The starting design is a 91-residue minibinder that lays its first two helices against a mostly helical face of its target, an HPt domain-containing protein from Janthinobacterium.

Target sequence: MTQSYLMIAPPVLLAATGDDRELFCSLSQTFLDTAPALLARLEQAAGAGALTAFVHACHTLRGTTMLLGGHELSALLAELERQARRGEPPGAAPLQQVARLFALTCEEVRLSIANFQDIQ

Starting binder: MSEEEKEFEILKKAVELMIDFFLEDFGFDDELDEYMLEDIKVAAKYLAEFVKKHPKFKEKILDFIEDYLREKGYYNLAKELRKEIEEELKK

Structure prediction before any mutation:
Amino acid sequence: MTQSYLMIAPPVLLAATGDDRELFCSLSQTFLDTAPALLARLEQAAGAGALTAFVHACHTLRGTTMLLGGHELSALLAELERQARRGEPPGAAPLQQVARLFALTCEEVRLSIANFQDIQ
Amino acid sequence: MSEEEKEFEILKKAVELMIDFFLEDFGFDDELDEYMLEDIKVAAKYLAEFVKKHPKFKEKILDFIEDYLREKGYYNLAKELRKEIEEELKK
């Protein structure tokens, strides 16, 4: 069985790089370097009831997640963004789910980098 | 068509995809607030990786990014994103 990834779809990012494996790894590392701060912004905005800031954090995190082919996390972020644009604050359970899916996404991104660095 | 032209066409498609992901659902009217400036810095980090990998195309990529956004009517975004990418490249 060859399916290694549940949270990301590496062919999506690889195609976006023009099948450039070195660039794939660089962009994947850029996600790991920038996305934790985006999640922190998202969580702080939610806790403060700052819906405009929450919308922006969701939007940017979603954009980077879609680049990874991260279907489930990006769909949840899109739904929370839509709710916030209507003035509906995120609930605690959806926020916990974002954090869970984010952690799984990061783990799979780290795995994808390791796998692509071994290829000759 | 030459190998160089084929390479640049692939790069343009990748750049378009990244810009479109960041612009989708942005609700953008070309007015840049503090949150958008931070989002532009994130996008610039990704786009700078493309440029670093393809230094012979640096100016062509930067020109294309700016032209693509200007065609969509995002003149302030085009200027600011190019500026932020250039700042990333100095690091």

Binder helix 1 sets Met18, Phe21 and Phe22 against a patch formed by target Thr64, Met66 and Leu67. On helix 2, Tyr46 and Phe50 cover the surface around target Leu27, while Asp39 and Lys53 form salt bridges with target Arg41 and Asp20, respectively. Every structure and effect on binding here comes from computation, not experiment. Each trial mutates the incumbent, the best design so far, and only improvements are carried forward.

Trial 1 changes binder phenylalanine 26 to isoleucine and tyrosine 46 to phenylalanine. Phe26 rests on target His59, while Tyr46 sits among target Leu27, Thr30, Phe31, Thr64 and Leu67, hydrogen-bonding to the Phe31 backbone. If tested, the pair is expected to come out about level with the incumbent. Both replacements keep their packing partners, so the lost hydrogen bond seems dispensable in this setting.

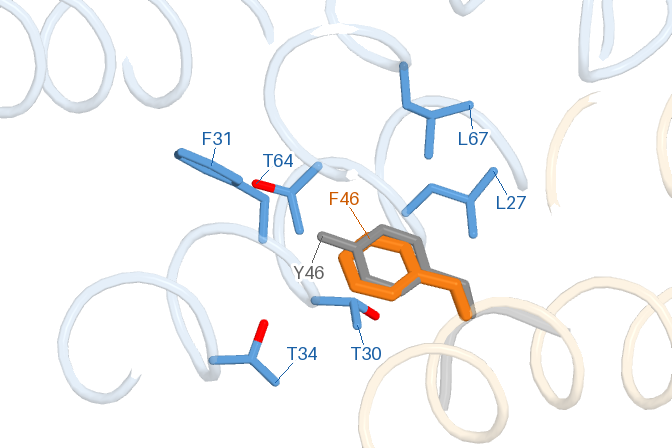
Tyrosine 46 (gray) to phenylalanine (orange), with target Leu27, Thr30, Phe31 and Leu67 among the blue residues. In every panel, a dashed line is a polar contact in that particular model; some don't hold up in repeat predictions, and the text doesn't count them.

Trial 2 changes binder phenylalanine 22 to leucine and phenylalanine 50 to glutamate. Phe22 contacts target His59 and Thr64, and Phe50 covers target Leu23 and Leu27. Introduced together, the mutations are a large predicted setback for binding. No reliable bound arrangement emerges. Placing a charge against two leucines is a likely cost, but neither mutation is isolated.

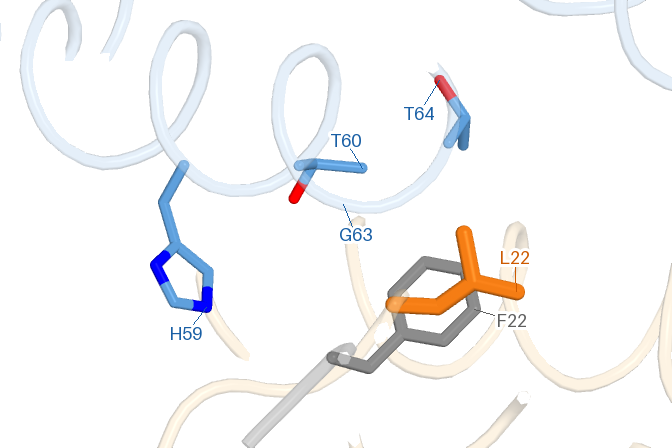
Phenylalanine 22 to leucine, overlaid on the earlier pose beside target His59, Thr60, Gly63 and Thr64.

Trial 3 changes binder leucine 23, which only grazes target His59, to asparagine. The computed effect on binding, judged against the incumbent, is roughly neutral. Asparagine stays equally peripheral, which probably explains the tolerance, although binder Tyr35 loses contact with target Thr52.

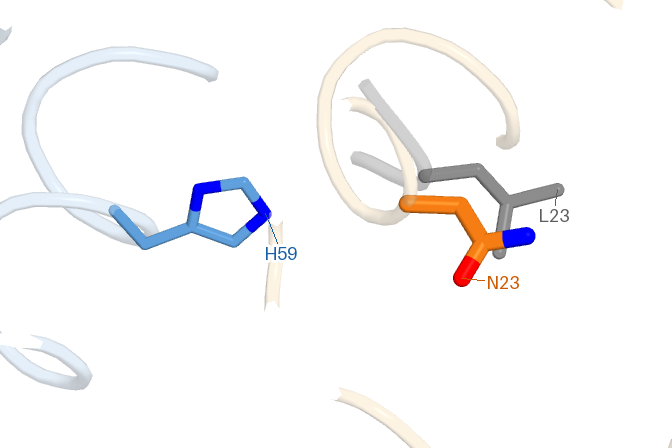
Binder leucine 23 to asparagine, near target His59.

Trial 4 changes binder phenylalanine 21 to histidine and tyrosine 35 to threonine. Phe21 lies against target Met66 and Leu67, and Tyr35 against target Thr52, Ala53 and His56. Predicted affinity is more or less retained. His21 keeps only Leu67, Thr35 keeps only His56, and binder Phe22 and Phe26 lose contacts. The mutations could each be harmless, or their effects could cancel.

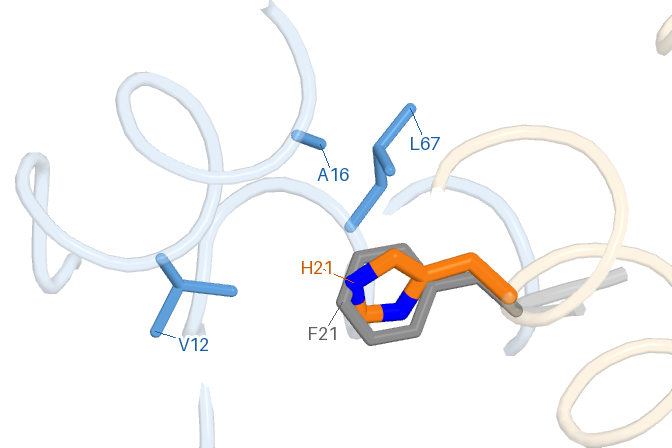
Phenylalanine 21 to histidine near target Val12, Ala16 and Leu67, with the old binder overlaid on the new pose.

Trial 5 changes binder tyrosine 46, whose ring nestles among target Leu27, Phe31, Leu67 and nearby threonines, to glutamate. The modelled interface afterward is far less stable. The binder finds no convincing placement, probably because a carboxylate is costly to strip of water and cannot replace a ring on this largely nonpolar surface.

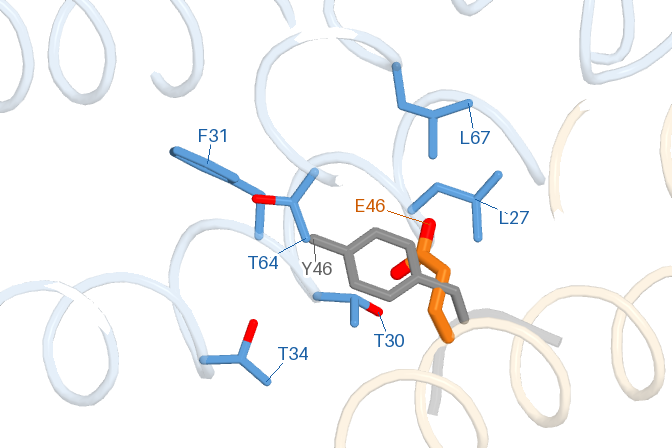
Tyrosine 46 to glutamate, overlaid on the earlier pose among target Leu27, Thr30, Phe31 and Leu67.

Trial 6 changes binder leucine 17, which touches target Ala16, to isoleucine. The predicted direction for binding is upward, and this variant becomes the incumbent. Ile17 still touches Ala16, while binder Asp39 gains packing against target His56. Branching nearer the backbone may seat the helix more favorably, though the local contacts show no clear cause.

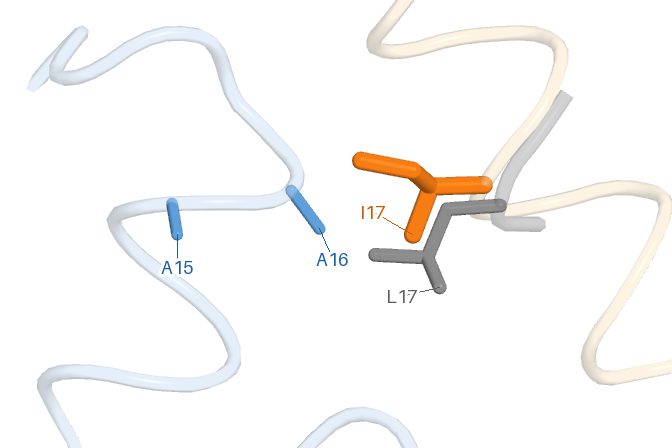
Leucine 17 to isoleucine, beside target Ala15 and Ala16.

Trial 7 changes binder phenylalanine 22 to tyrosine and glutamate 24 to asparagine. Both original residues make backbone hydrogen bonds to target His59, and Phe22 also meets target Thr64. If tested, this variant is expected to fall behind the incumbent. Both bonds disappear: Tyr22 merely brushes His59, and Asn24 rests against it. Those losses may explain the decline, but either mutation could be responsible.

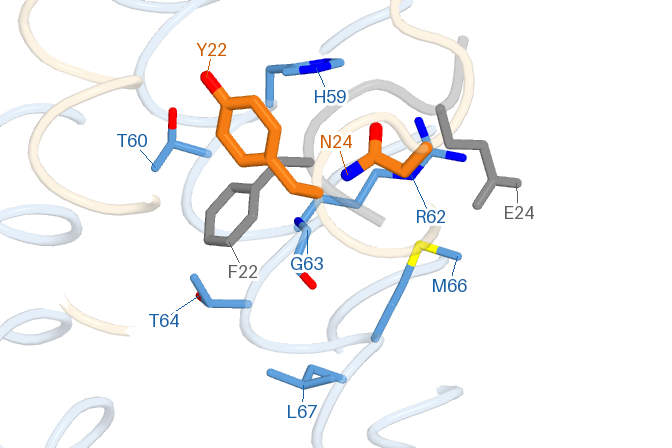
Phenylalanine 22 to tyrosine and glutamate 24 to asparagine, around target His59, Arg62, Gly63 and Thr64.

Trial 8 changes binder phenylalanine 22, still contacting target His59 and Thr64, to arginine. Introduced alone, this mutation is a major setback for predicted binding. Arg22 keeps the backbone bond to His59 but leaves Thr64, and binder Ile17, Met18 and Glu24 also lose contacts. A long, charged side chain here appears to unsettle much of helix 1.

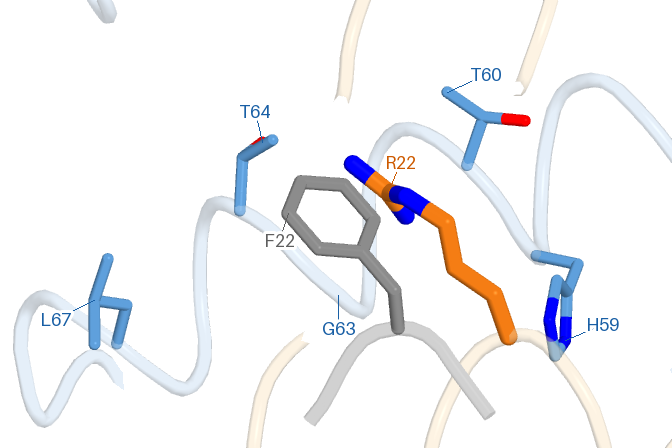
Phenylalanine 22 to arginine, with target His59, Thr60, Thr64 and Leu67.

Trial 9 changes binder phenylalanine 21, lying on target Met66 and Leu67, to histidine. The computed effect on binding is an improvement, so His21 joins Ile17 in the incumbent. His21 retains Leu67, and its neighbors rearrange: Phe22 gives up its contacts, Asp25 meets target Met66, and Phe26 gains packing on target Thr60 and a backbone hydrogen bond to target His59. The smaller ring may let helix 1 settle differently. In trial 4, the threonine at position 35 or the absence of Ile17 may have hidden this benefit.

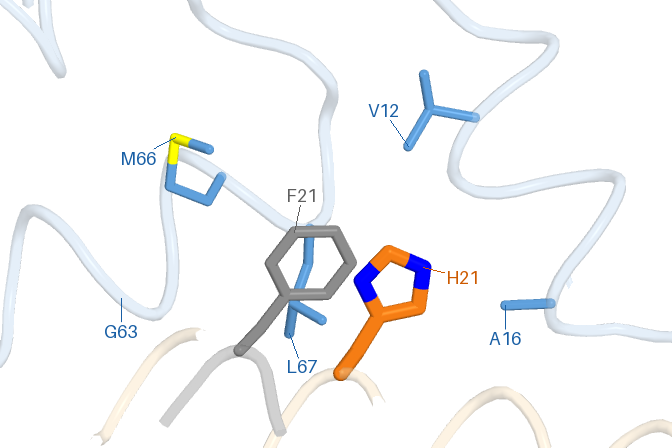
Phenylalanine 21 to histidine, with target Ala16, Gly63, Met66 and Leu67.

Trial 10 changes binder aspartate 39, now hydrogen-bonded to target Thr60, to asparagine. Predicted affinity is sharply diminished. Asn39 preserves that bond, but the binder's Phe26 backbone bond goes, as does the contact between binder Ala14 and target Thr17. Because the side chains are similar in shape, charge probably matters. Target Arg41 is nearby, although the incumbent shows no salt bridge from Asp39 to it.

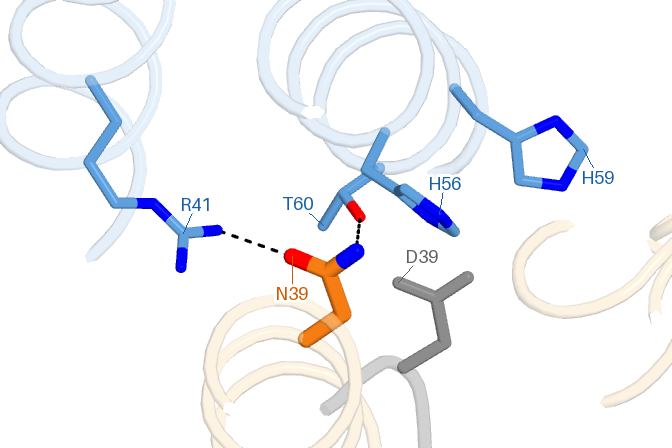
Aspartate 39 to asparagine, among target Arg41, His56, His59 and Thr60.

Trial 11 changes binder lysine 53, currently salt-bridged to target Glu22, to tyrosine. The resulting interface is predicted to be less stable. Tyr53 spreads across target Glu22, Leu23 and Ser26, but the salt bridge and the binder's Phe26 backbone bond are lost. Broader packing seems a poor exchange for positive charge at this acidic edge.

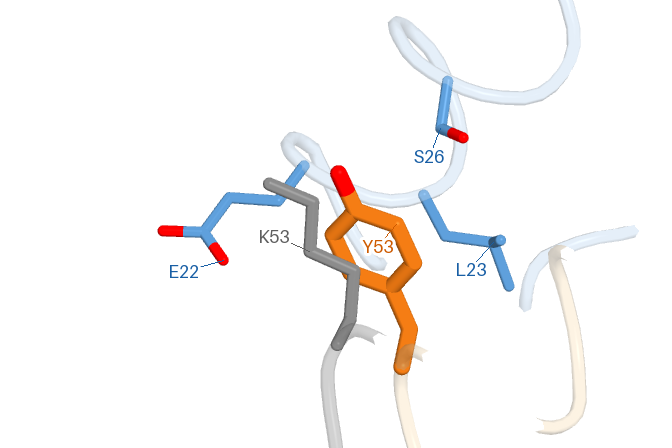
Lysine 53 to tyrosine, beside target Glu22, Leu23 and Ser26.

Trial 12 changes binder tyrosine 46, now against target Leu27, Thr30 and Leu67, to phenylalanine. The direction for computed binding is steeply downward. Phe46 keeps those partners and adds target Phe31 and Thr64, so local packing does not explain the drop. However, binder Ala14 and Asp25 lose contacts, and Phe26 loses its backbone bond. Since trial 1 tolerated this mutation alongside another, its cost may depend on how helix 1 sits.

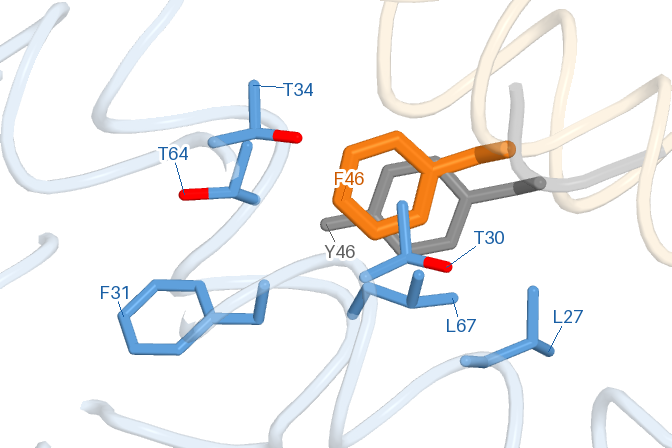
Tyrosine 46 to phenylalanine, among target Leu27, Thr30, Phe31, Thr64 and Leu67.

Trial 13 changes binder phenylalanine 26 to asparagine. Besides bonding to target His59, Phe26 lies over target Thr60 and Gly63. If tested, the variant is expected to trail the incumbent. Asn26 makes no lasting contact with the target, suggesting that a bulky nonpolar side chain helps hold the backbone where it can bond.

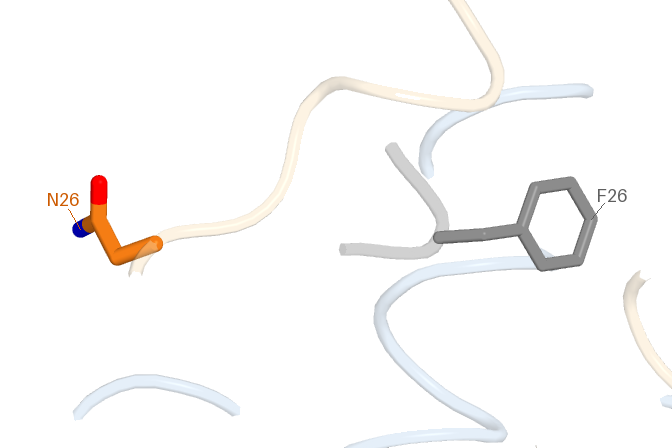
Phenylalanine 26 to asparagine, with the old binder overlaid on the new pose and no target residue near enough to draw.

Trial 14 changes binder phenylalanine 26 to lysine and lysine 53 to glutamate. Phe26 engages target His59, Thr60 and Gly63, while Lys53 pairs with target Glu22. Together, the mutations are a predicted setback for binding. Lys26 only leans on His59, and Glu53 brings negative charge close to target Asp20 and Glu22. Lost packing and repulsion are both plausible causes that this trial cannot separate.

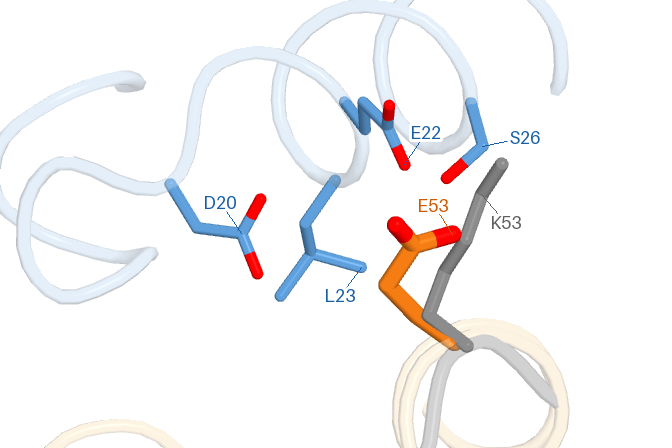
Lysine 53 to glutamate, with target Asp20, Glu22, Leu23 and Ser26.

Trial 15 changes binder valine 42 to leucine and lysine 53 to arginine. Val42 scarcely reaches target Thr60 and Thr64, and Lys53 pairs with target Glu22. The modelled effect on binding is an improvement, and both mutations enter the incumbent. Leu42 contacts target Thr34 and Thr64, while Arg53 forms salt bridges with target Asp20 and Glu22 and touches target Leu23. Leucine's longer reach and arginine's broad charged group could each contribute, but neither is tested alone.

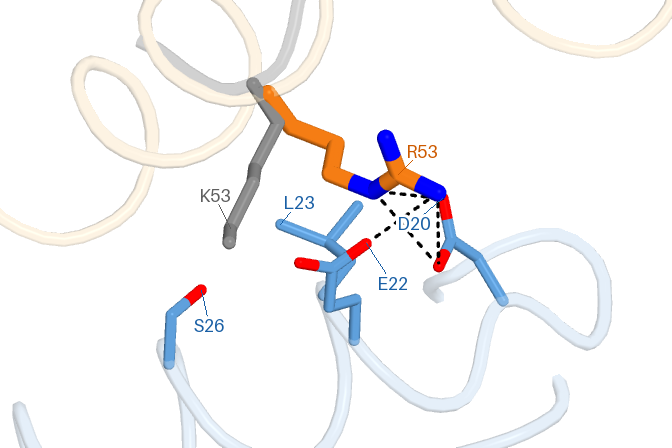
Lysine 53 to arginine, with target Asp20, Glu22, Leu23 and Ser26.

Trial 16 changes binder tyrosine 46, surrounded by target Leu27, Thr30, Thr64 and Leu67, to lysine. Predicted affinity is greatly diminished, and the complex has no dependable arrangement. Taken with the glutamate in trial 5, this suggests that the patch accommodates neither sign of charge.

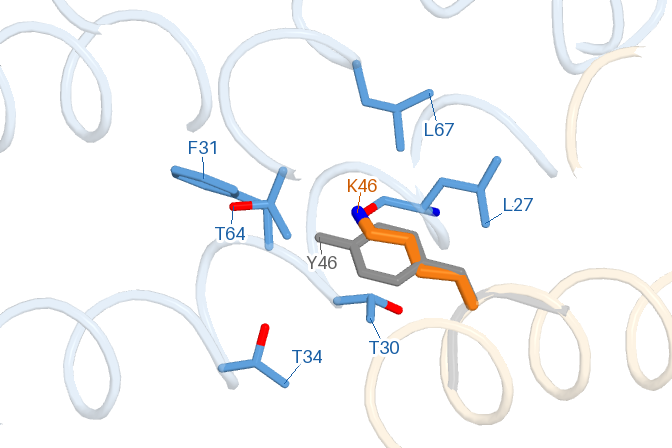
Tyrosine 46 to lysine, overlaid on the earlier pose among target Leu27, Thr30, Thr64 and Leu67.

Trial 17 changes binder glutamate 49 to methionine. Glu49 lies against target Ser26 and Leu27 and hydrogen-bonds to the serine. The interface afterward is computed to be much less stable. Met49 adds contact with target Thr30 but loses the hydrogen bond, and binder Ala14, Phe26 and Leu42 also lose interactions. The glutamate may help position the whole binder in a way that nonpolar packing does not.

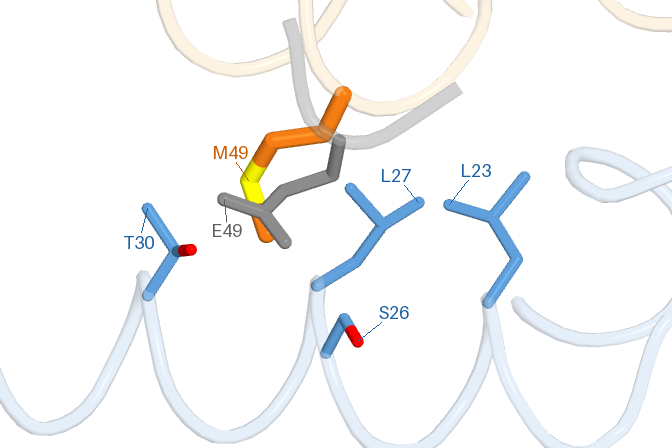
Glutamate 49 to methionine, beside target Leu23, Ser26, Leu27 and Thr30.

The best design overall comes from trial 15, combining leucine 17 to isoleucine, phenylalanine 21 to histidine, valine 42 to leucine and lysine 53 to arginine. It is predicted to bind far better than the start, and its interface is modelled with confidence.

Final binder: MSEEEKEFEILKKAVEIMIDHFLEDFGFDDELDEYMLEDIKLAAKYLAEFVKRHPKFKEKILDFIEDYLREKGYYNLAKELRKEIEEELKK

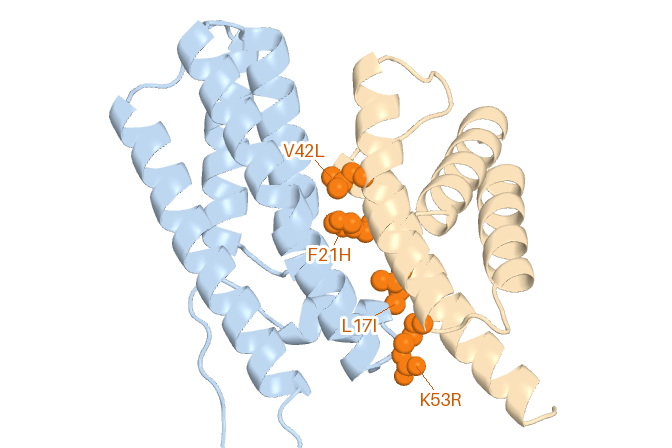
The whole final complex, with the target pale blue, the binder pale orange and the side chains that differ from the start as orange spheres.

Against this target, the predictions favor a nonpolar center flanked by specific polar contacts. On binder helix 2, that means tyrosine at 46 against target Leu27 and Leu67, probably supported by phenylalanine at 50 and leucine at 42. Around them, they favor aspartate at 39 for target His56 and Thr60, glutamate at 49 for target Ser26, and a positive residue at 53, where arginine reaches both target Asp20 and Glu22.

On binder helix 1, they favor isoleucine at 17, a bulky nonpolar residue at 26, and histidine at 21, which in the final model hydrogen-bonds to the backbone of target Gly63. Binder position 23 appears more forgiving. The changes to avoid are charge at 46, arginine at 22, asparagine at 26, and loss of the charged side chains at 39, 49 or 53. Even removing the Tyr46 hydroxyl deserves caution, because a mutation that looks harmless in one design can carry a large predicted cost in another.